Target, the antirestriction protein ArdA from Bacteroidota (possibly one domain of it): MKGLTLEIKPLEGFGELEFGSTPDEAIRYLGEPTEEEFIEEDDDFDESMIQYFDDHGISIFYEEVDGLFLSNVETENPETILFGAKVFELTIDEVINLMKENGYSDYEIEEIDLEDNEEEKGQWLIFDDALIDFLFEEGKLSNINWGAPLDDDDYYDDDED
Starting binder, a 63-residue minibinder: PSRRERGRYRLMLIFLKRILRKYGDLLTEEEIEEIIEISSKKYRVSYEEADEAMRFLLRRFNR

The site on ArdA is a stretch of strands and loops with many acidic residues: Glu35, Glu37, Asp42, Asp44, Asp46, Asp54, Glu63, Glu74, Glu76, Glu108, Glu110 and Asp133 all lie in or near it. ArdA proteins are well known as mimics of DNA, which fits so much negative charge. Among the acids sit some greasy or aromatic target residues: Ile39, Phe45, Ile50, Tyr52, Phe61, Trp124 and Ile126.

The binder is three helices. In the starting model, helix 1 lies along the strands, with Arg3, Arg4, Arg6, Arg8, Arg10 and Arg18 pairing with target acids while Leu11, Ile14 and Phe15 touch nonpolar surface. Helix 2 brings Ile38, Lys42 and Tyr43 to the loop around the target's Phe45, and helix 3 brings Phe56, Arg59 and Arg60 to the strands near Glu110 and Ile126. Structures and outcomes here are all computed, not measured: each effect comes from comparing how a prediction model scores the interfaces.

The first design makes three changes on helix 1: glutamine in place of Arg4, tyrosine in place of Arg10 and valine in place of Leu13. It scores below the starting design, which stays the reference. Arg4 paired with the target's Glu35 and Asp54; Gln4 keeps the backbone hydrogen bond to Tyr52 but has only a hydrogen bond to Glu35 in place of the charge pairs. Arg10 paired with Glu74 and Asp133, whereas Tyr10 lies against Phe61 and Trp124 and hydrogen-bonds to Asn143. Leu13 touched Trp124, and Val13 has no steady contact. The lost positive charge probably matters, but the three changes can't be separated.

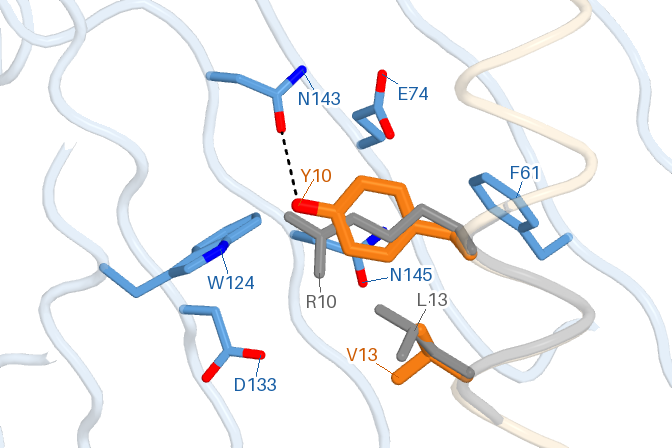
Tyrosine in place of Arg10 and valine in place of Leu13, with the old side chains in gray, the new ones in orange and target residues including Phe61, Trp124 and Asp133 in blue. Each close-up shows one of several predicted models, with close polar atoms joined by dashes; a bond that most other predictions lack is treated as absent in the text.

Next comes lysine in place of Ile38, on helix 2. Predicted binding is stronger, and Lys38 is carried forward. Ile38 rested on the target's Phe45 with acidic residues close by. Lys38 still lies along Phe45 and adds a salt bridge to Asp44, while the binder's Tyr43 now reaches Phe45 too. A likely reason is that lysine offers both a carbon chain for the ring and a charge for the acid.

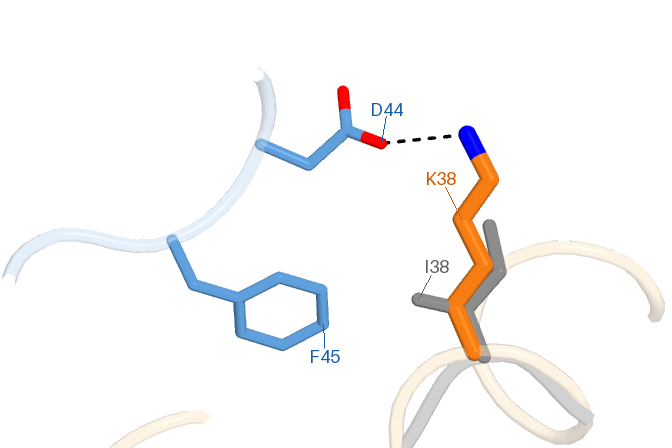
Lysine in place of Ile38, beside Asp44 and Phe45 of the target.

The following design puts lysine in place of Arg18, toward the far end of helix 1. This change is predicted to be advantageous, so Lys18 joins the best design so far. Arg18 formed a salt bridge with the target's Asp46; Lys18 forms one with Glu63 instead. Both side chains are positive and each has one acidic partner, so the contacts alone don't show why lysine comes out ahead.

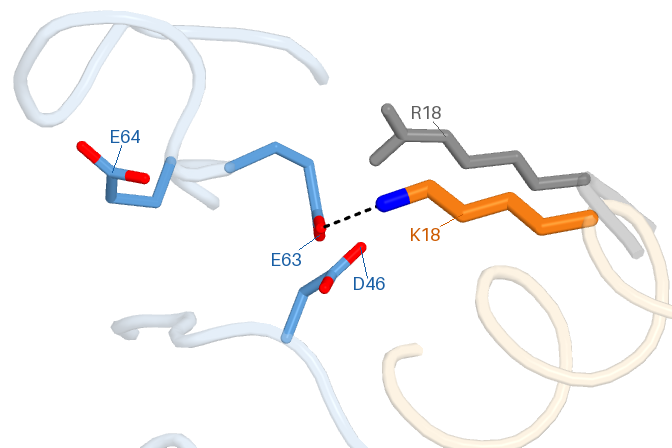
Lysine in place of Arg18, near Asp46, Glu63 and Glu64 of the target.

On helix 3, tryptophan in place of Phe56 scores level with the best design so far, and Phe56 stays. The phenylalanine touches Glu110, Trp124 and Ile126 on the target. The tryptophan keeps Glu110 and Ile126 but loses Trp124. Since both are large aromatic side chains, it makes sense that the swap costs little, though the model shows no benefit either.

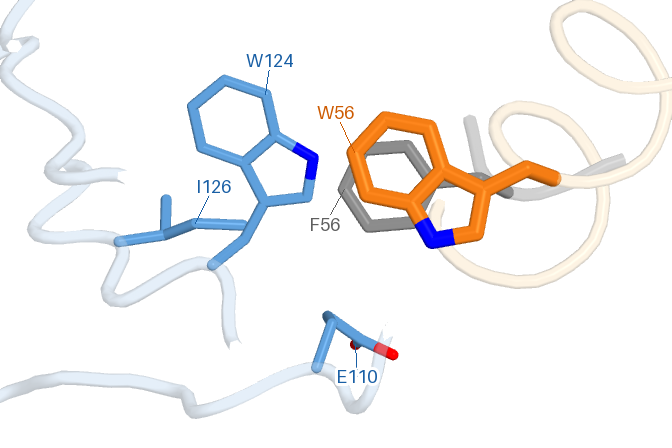
Tryptophan in place of Phe56, with Glu110, Trp124 and Ile126 of the target.

Phenylalanine in place of Tyr43, on helix 2, is predicted to be tolerated, with no real change in score. Tyr43 is kept. Both side chains lie against the target's Ile39 and Phe45, and the only difference between them is the hydroxyl. That group makes no hydrogen bond to the target in the model, so the ring presumably does most of the work.

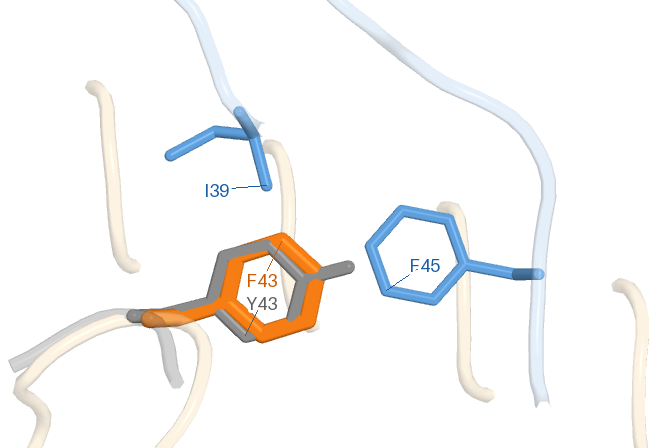
Phenylalanine in place of Tyr43, against Ile39 and Phe45 of the target.

Lysine in place of Arg8, near the middle of helix 1, also leaves the score about where it was, and the best design so far keeps its arginine. Arg8 pairs with the target's Glu37 and lies against it, and Lys8 does the same. The binder's Arg44 loses its own salt bridge to Glu37 in this model, without a visible penalty. Keeping the charge at position 8 seems to be enough.

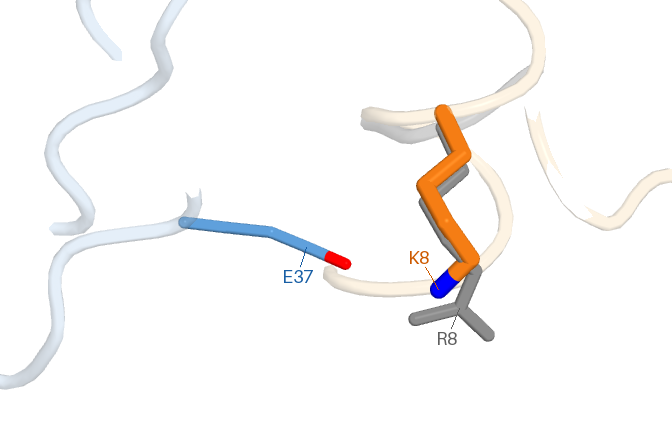
Lysine in place of Arg8, facing Glu37 of the target.

Position 38 comes up again, this time with phenylalanine in place of Lys38. The calculation disfavors it, and Lys38 stays. The lysine had its salt bridge to Asp44 and its contact with Phe45; Phe38 has little more than a glancing touch on Asp42. Lys42 and Tyr43 of the binder also lose their contacts with Phe45, although Leu11 gains one with Ile39. An uncharged ring has nothing to offer the acids here, which probably explains part of the drop.

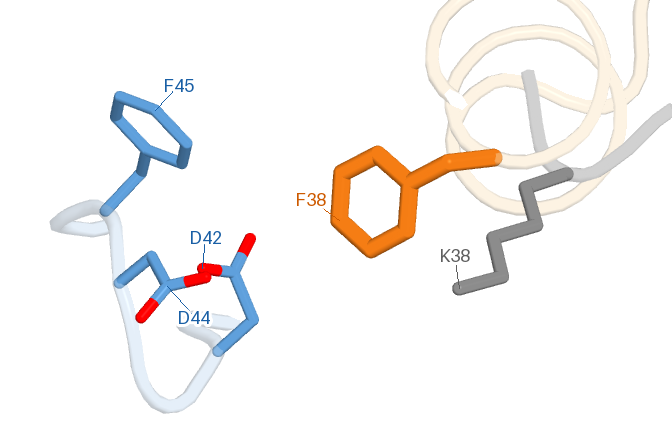
Phenylalanine in place of Lys38, with Asp42, Asp44 and Phe45 of the target.

Valine in place of Gly7 on helix 1 scores far below the best design so far and is dropped. Gly7 sits close to the target's Ile50, Tyr52 and Phe61, making only slight contact. Val7 does touch Tyr52 and Ser59, but the whole binder shifts in the model: Arg3 leaves Tyr52, Arg6 loses its salt bridge to Glu74, and Arg10 leaves Phe61. Arg10 picks up Glu76 in exchange, which doesn't make up for it. The added bulk probably doesn't fit in so tight a spot.

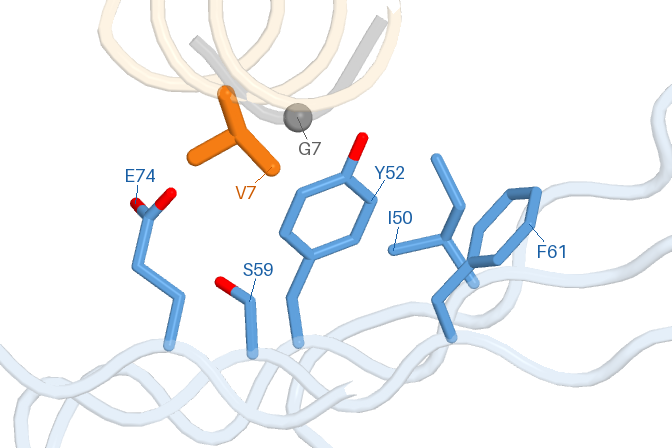
Valine in place of Gly7, near Ile50, Tyr52, Ser59, Phe61 and Glu74 of the target.

With leucine in place of Arg3, near the start of helix 1, predicted binding is weaker, so Arg3 remains. The arginine lies against the target's Tyr52 and forms salt bridges with Asp54 and Glu76. Leu3 keeps the tyrosine contact and loses both acids. Because the nonpolar contact survives, the missing charge is the likeliest cause.

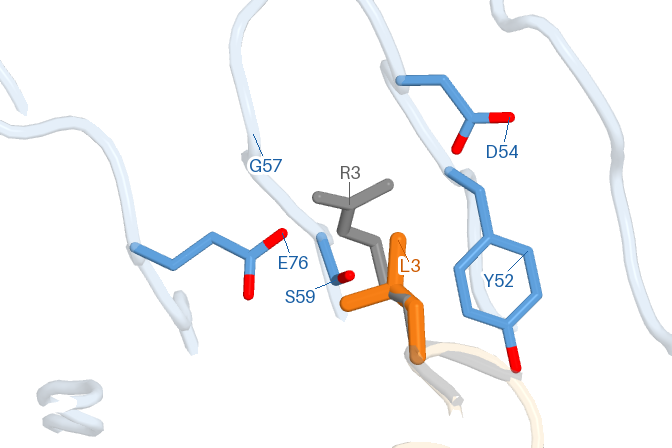
Leucine in place of Arg3, with Tyr52, Asp54 and Glu76 among the target residues.

Serine in place of Arg6, one turn further along, is predicted to be damaging, and the best design so far is unchanged. Arg6 pairs with the target's Glu74 and Glu76 and also touches Asn143. Ser6 manages a hydrogen bond to Glu74 and nothing else, while the binder's Arg3 gains some contact with Asp54. Serine is short and neutral, so it is a poor substitute for a long, charged side chain between two glutamates.

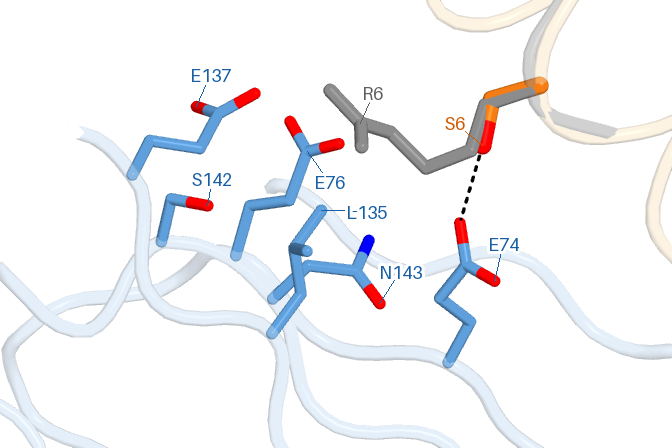
Serine in place of Arg6, near Glu74, Glu76 and Asn143 of the target.

Another design combines three changes: isoleucine in place of Arg8, arginine in place of Leu11 and asparagine in place of Arg60. It scores far below the best design so far, and none of the three is kept. Before, Arg8 paired with the target's Glu37, Leu11 sat among Ser48, Ile50 and Phe61, and Arg60 paired with Glu108 and Asp128 while touching Ile126. The model no longer places the binder with any confidence, so there are no new contacts worth reading. Two positive charges leave acidic surroundings and one enters a largely nonpolar spot, which may be the trouble, but the share of each change is unknown.

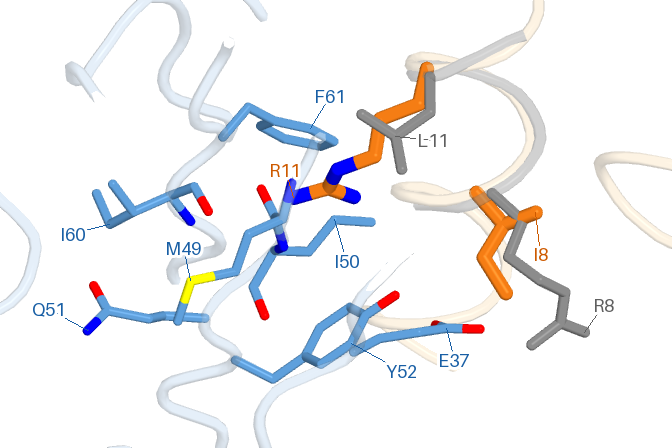
Arginine in place of Leu11 and isoleucine in place of Arg8, laid onto the earlier design's pose, with Glu37, Ile50 and Phe61 among the target residues.

Helix 2 and the loop after it take three changes at once: leucine in place of Lys42, serine in place of Tyr43 and isoleucine in place of Arg44. The calculation strongly disfavors the set, and all three are dropped. Lys42 had a salt bridge to the target's Asp42, a hydrogen bond to the backbone of Glu40, and contact with Ile39 and Phe45; Leu42 keeps only Phe45 and some contact with Asp42. Ser43 hardly meets Phe45, where Tyr43 covered both Ile39 and Phe45. Ile44 has no steady partner in place of Arg44's salt bridge to Glu37. Charge and aromatic surface disappear together, so the loss can't be pinned on one position.

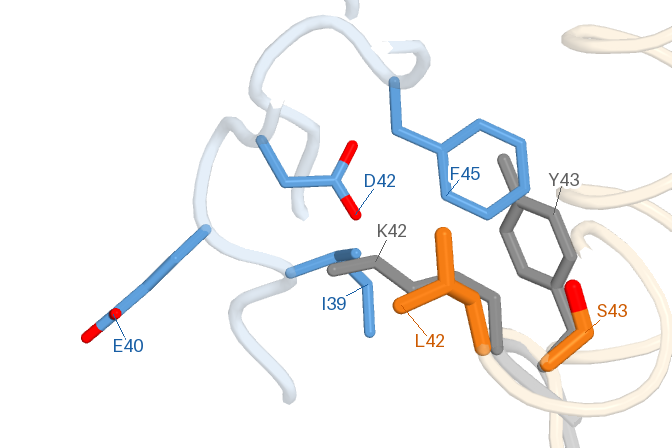
Leucine in place of Lys42 and serine in place of Tyr43, around Ile39, Glu40, Asp42 and Phe45 of the target.

Serine in place of Arg59, on helix 3, makes next to no difference to the score, and Arg59 stays. The arginine's salt bridge to the target's Glu110 disappears and Ser59 has no steady contact. Elsewhere, Lys18 of the binder gains contact with Leu150. This one charge pair seems to add little to the prediction, so not every salt bridge in a model carries equal weight.

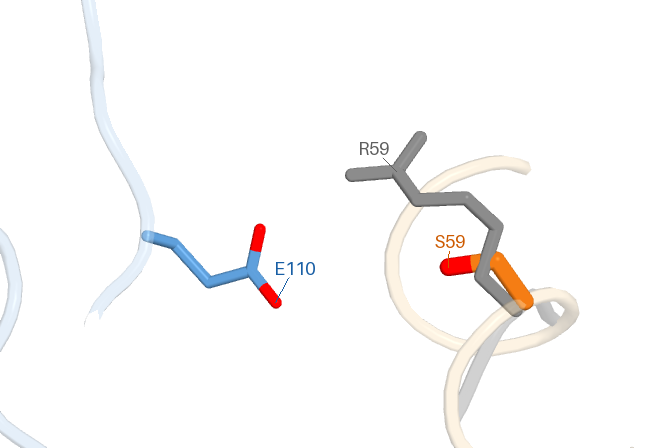
Serine in place of Arg59, near Glu110 of the target.

Tyrosine in place of Arg21, late in helix 1, comes out even with the best design so far, which keeps its arginine. Arg21 reaches the target's Leu150 and pairs with Asp152, near the end of the target chain. Tyr21 makes only faint contact with Asp152 and Asp153. The prediction appears to place little value on this outlying contact.

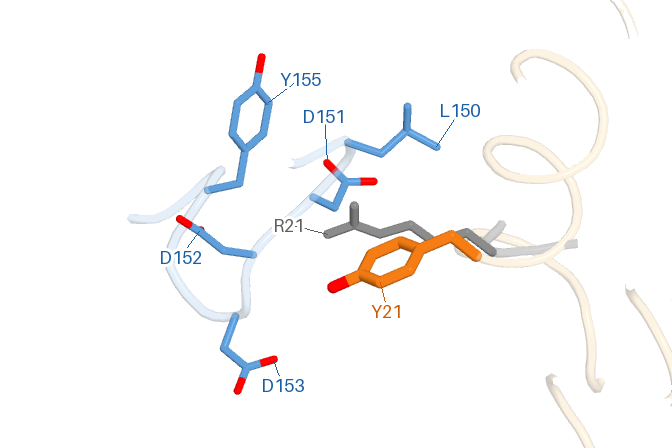
Tyrosine in place of Arg21, near Leu150, Asp152 and Asp153 of the target.

Methionine in place of Phe15, in the middle of helix 1, scores above the best design so far and is carried forward. Phe15 lay against the target's Phe45, while Met15 lies against Glu63. Around it, Ile19 of the binder takes up contact with Phe45, Ile14 reaches Phe61, and Lys18 pairs with Asp46. A slimmer, more flexible side chain may let these neighbors settle closer, though that is only an inference from the new contacts.

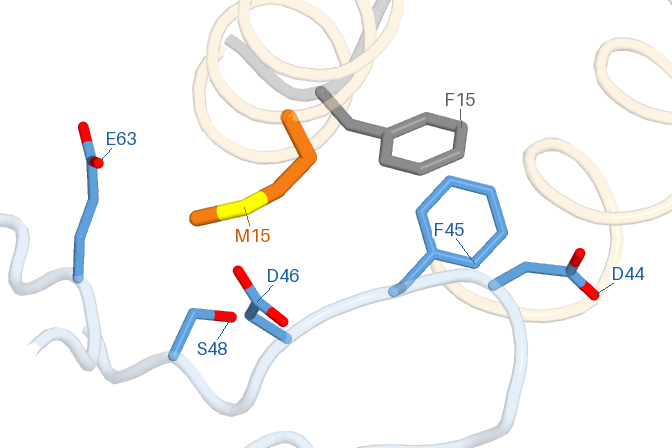
Methionine in place of Phe15, with Phe45, Asp46 and Glu63 among the target residues.

Three changes then arrive together: serine in place of Pro1, arginine in place of Glu34 and, once more, tryptophan in place of Phe56. Predicted binding is stronger, and all three are carried forward. Neither Pro1 nor Ser1 has a steady contact. Glu34 had none, but Arg34 forms a salt bridge with the target's Asp44. Trp56 keeps Glu110 and Ile126, adds a hydrogen bond to Glu110 and gives up Trp124. Met15, Leu16 and Ile35 of the binder now touch Phe45, while Arg59 loses Glu110. Tryptophan made no difference alone in an earlier background, so reversing the charge at position 34 is a plausible source of the gain, but no design isolates it.

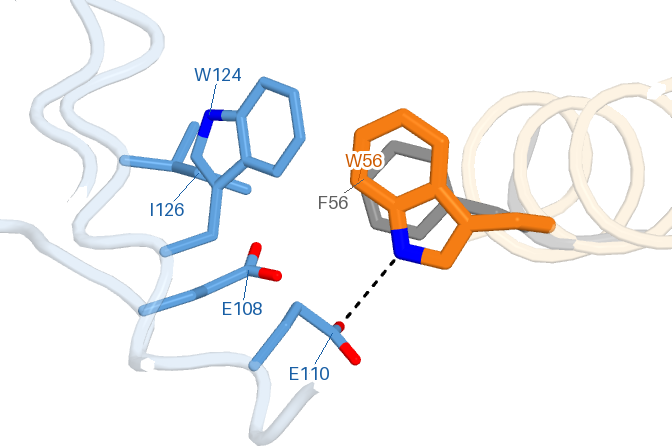
Tryptophan in place of Phe56, with Glu108, Glu110, Trp124 and Ile126 of the target.

Finally, valine in place of Leu20 on helix 1 is predicted to be tolerated, scoring about the same, and Leu20 is retained. Neither side chain has a steady contact with the target. A few contacts elsewhere drop out of the model, including Lys18's hydrogen bond to the backbone of Glu64 and Arg63's salt bridge to Glu108. The score barely registers those losses, and the contacts don't say why.

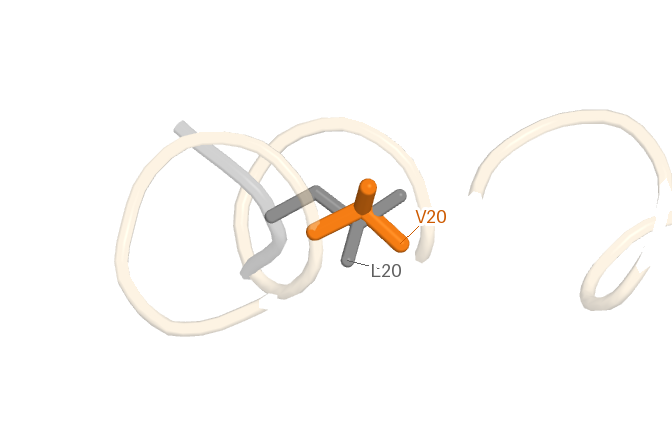
Valine in place of Leu20, where no target residue is close enough to be drawn.

The overall best is therefore the design with Ser1, Met15, Lys18, Arg34, Lys38 and Trp56, and it scores far above the starting design.

Final binder: SSRRERGRYRLMLIMLKKILRKYGDLLTEEEIERIIEKSSKKYRVSYEEADEAMRWLLRRFNR

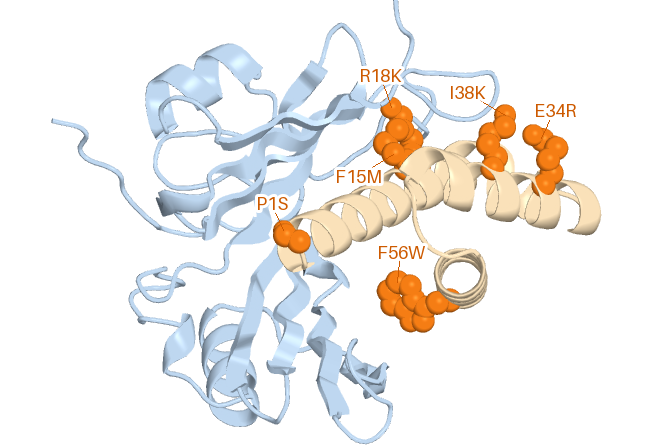
The whole final complex, with the target in pale blue, the binder in pale orange and the side chains that differ from the start as orange spheres.

What does this target want from a binder? The predictions favor long, positive side chains facing its acids. On helix 1, Arg3 and Arg6 each look important on their own, and position 8 accepts arginine or lysine opposite Glu37. Lysine is preferred to arginine at position 18. Arg4, Arg10, Lys42, Arg44 and Arg60 also face acids, but they were only replaced in groups, so their separate worth is unproven. The same doubt covers the gain from Arg34.

Around the target's Phe45, the best mix is charge plus nonpolar surface. Position 38 favors lysine over both isoleucine and phenylalanine, position 15 favors methionine over phenylalanine, and position 43 works equally well with tyrosine or phenylalanine. Leu11 fills the nonpolar patch by Ile50 and Phe61, and is best left alone, though its one replacement came in a group. At position 56, either large aromatic will do.

Keep glycine at position 7, where even valine is predicted to be very damaging. Avoid trading charge for grease or a short polar side chain at positions 3 and 6, and be wary of stripping several contacts at once. Positions 20, 21 and 59 look more forgiving, at least for the single replacements modelled here, so they are reasonable places to adjust other properties.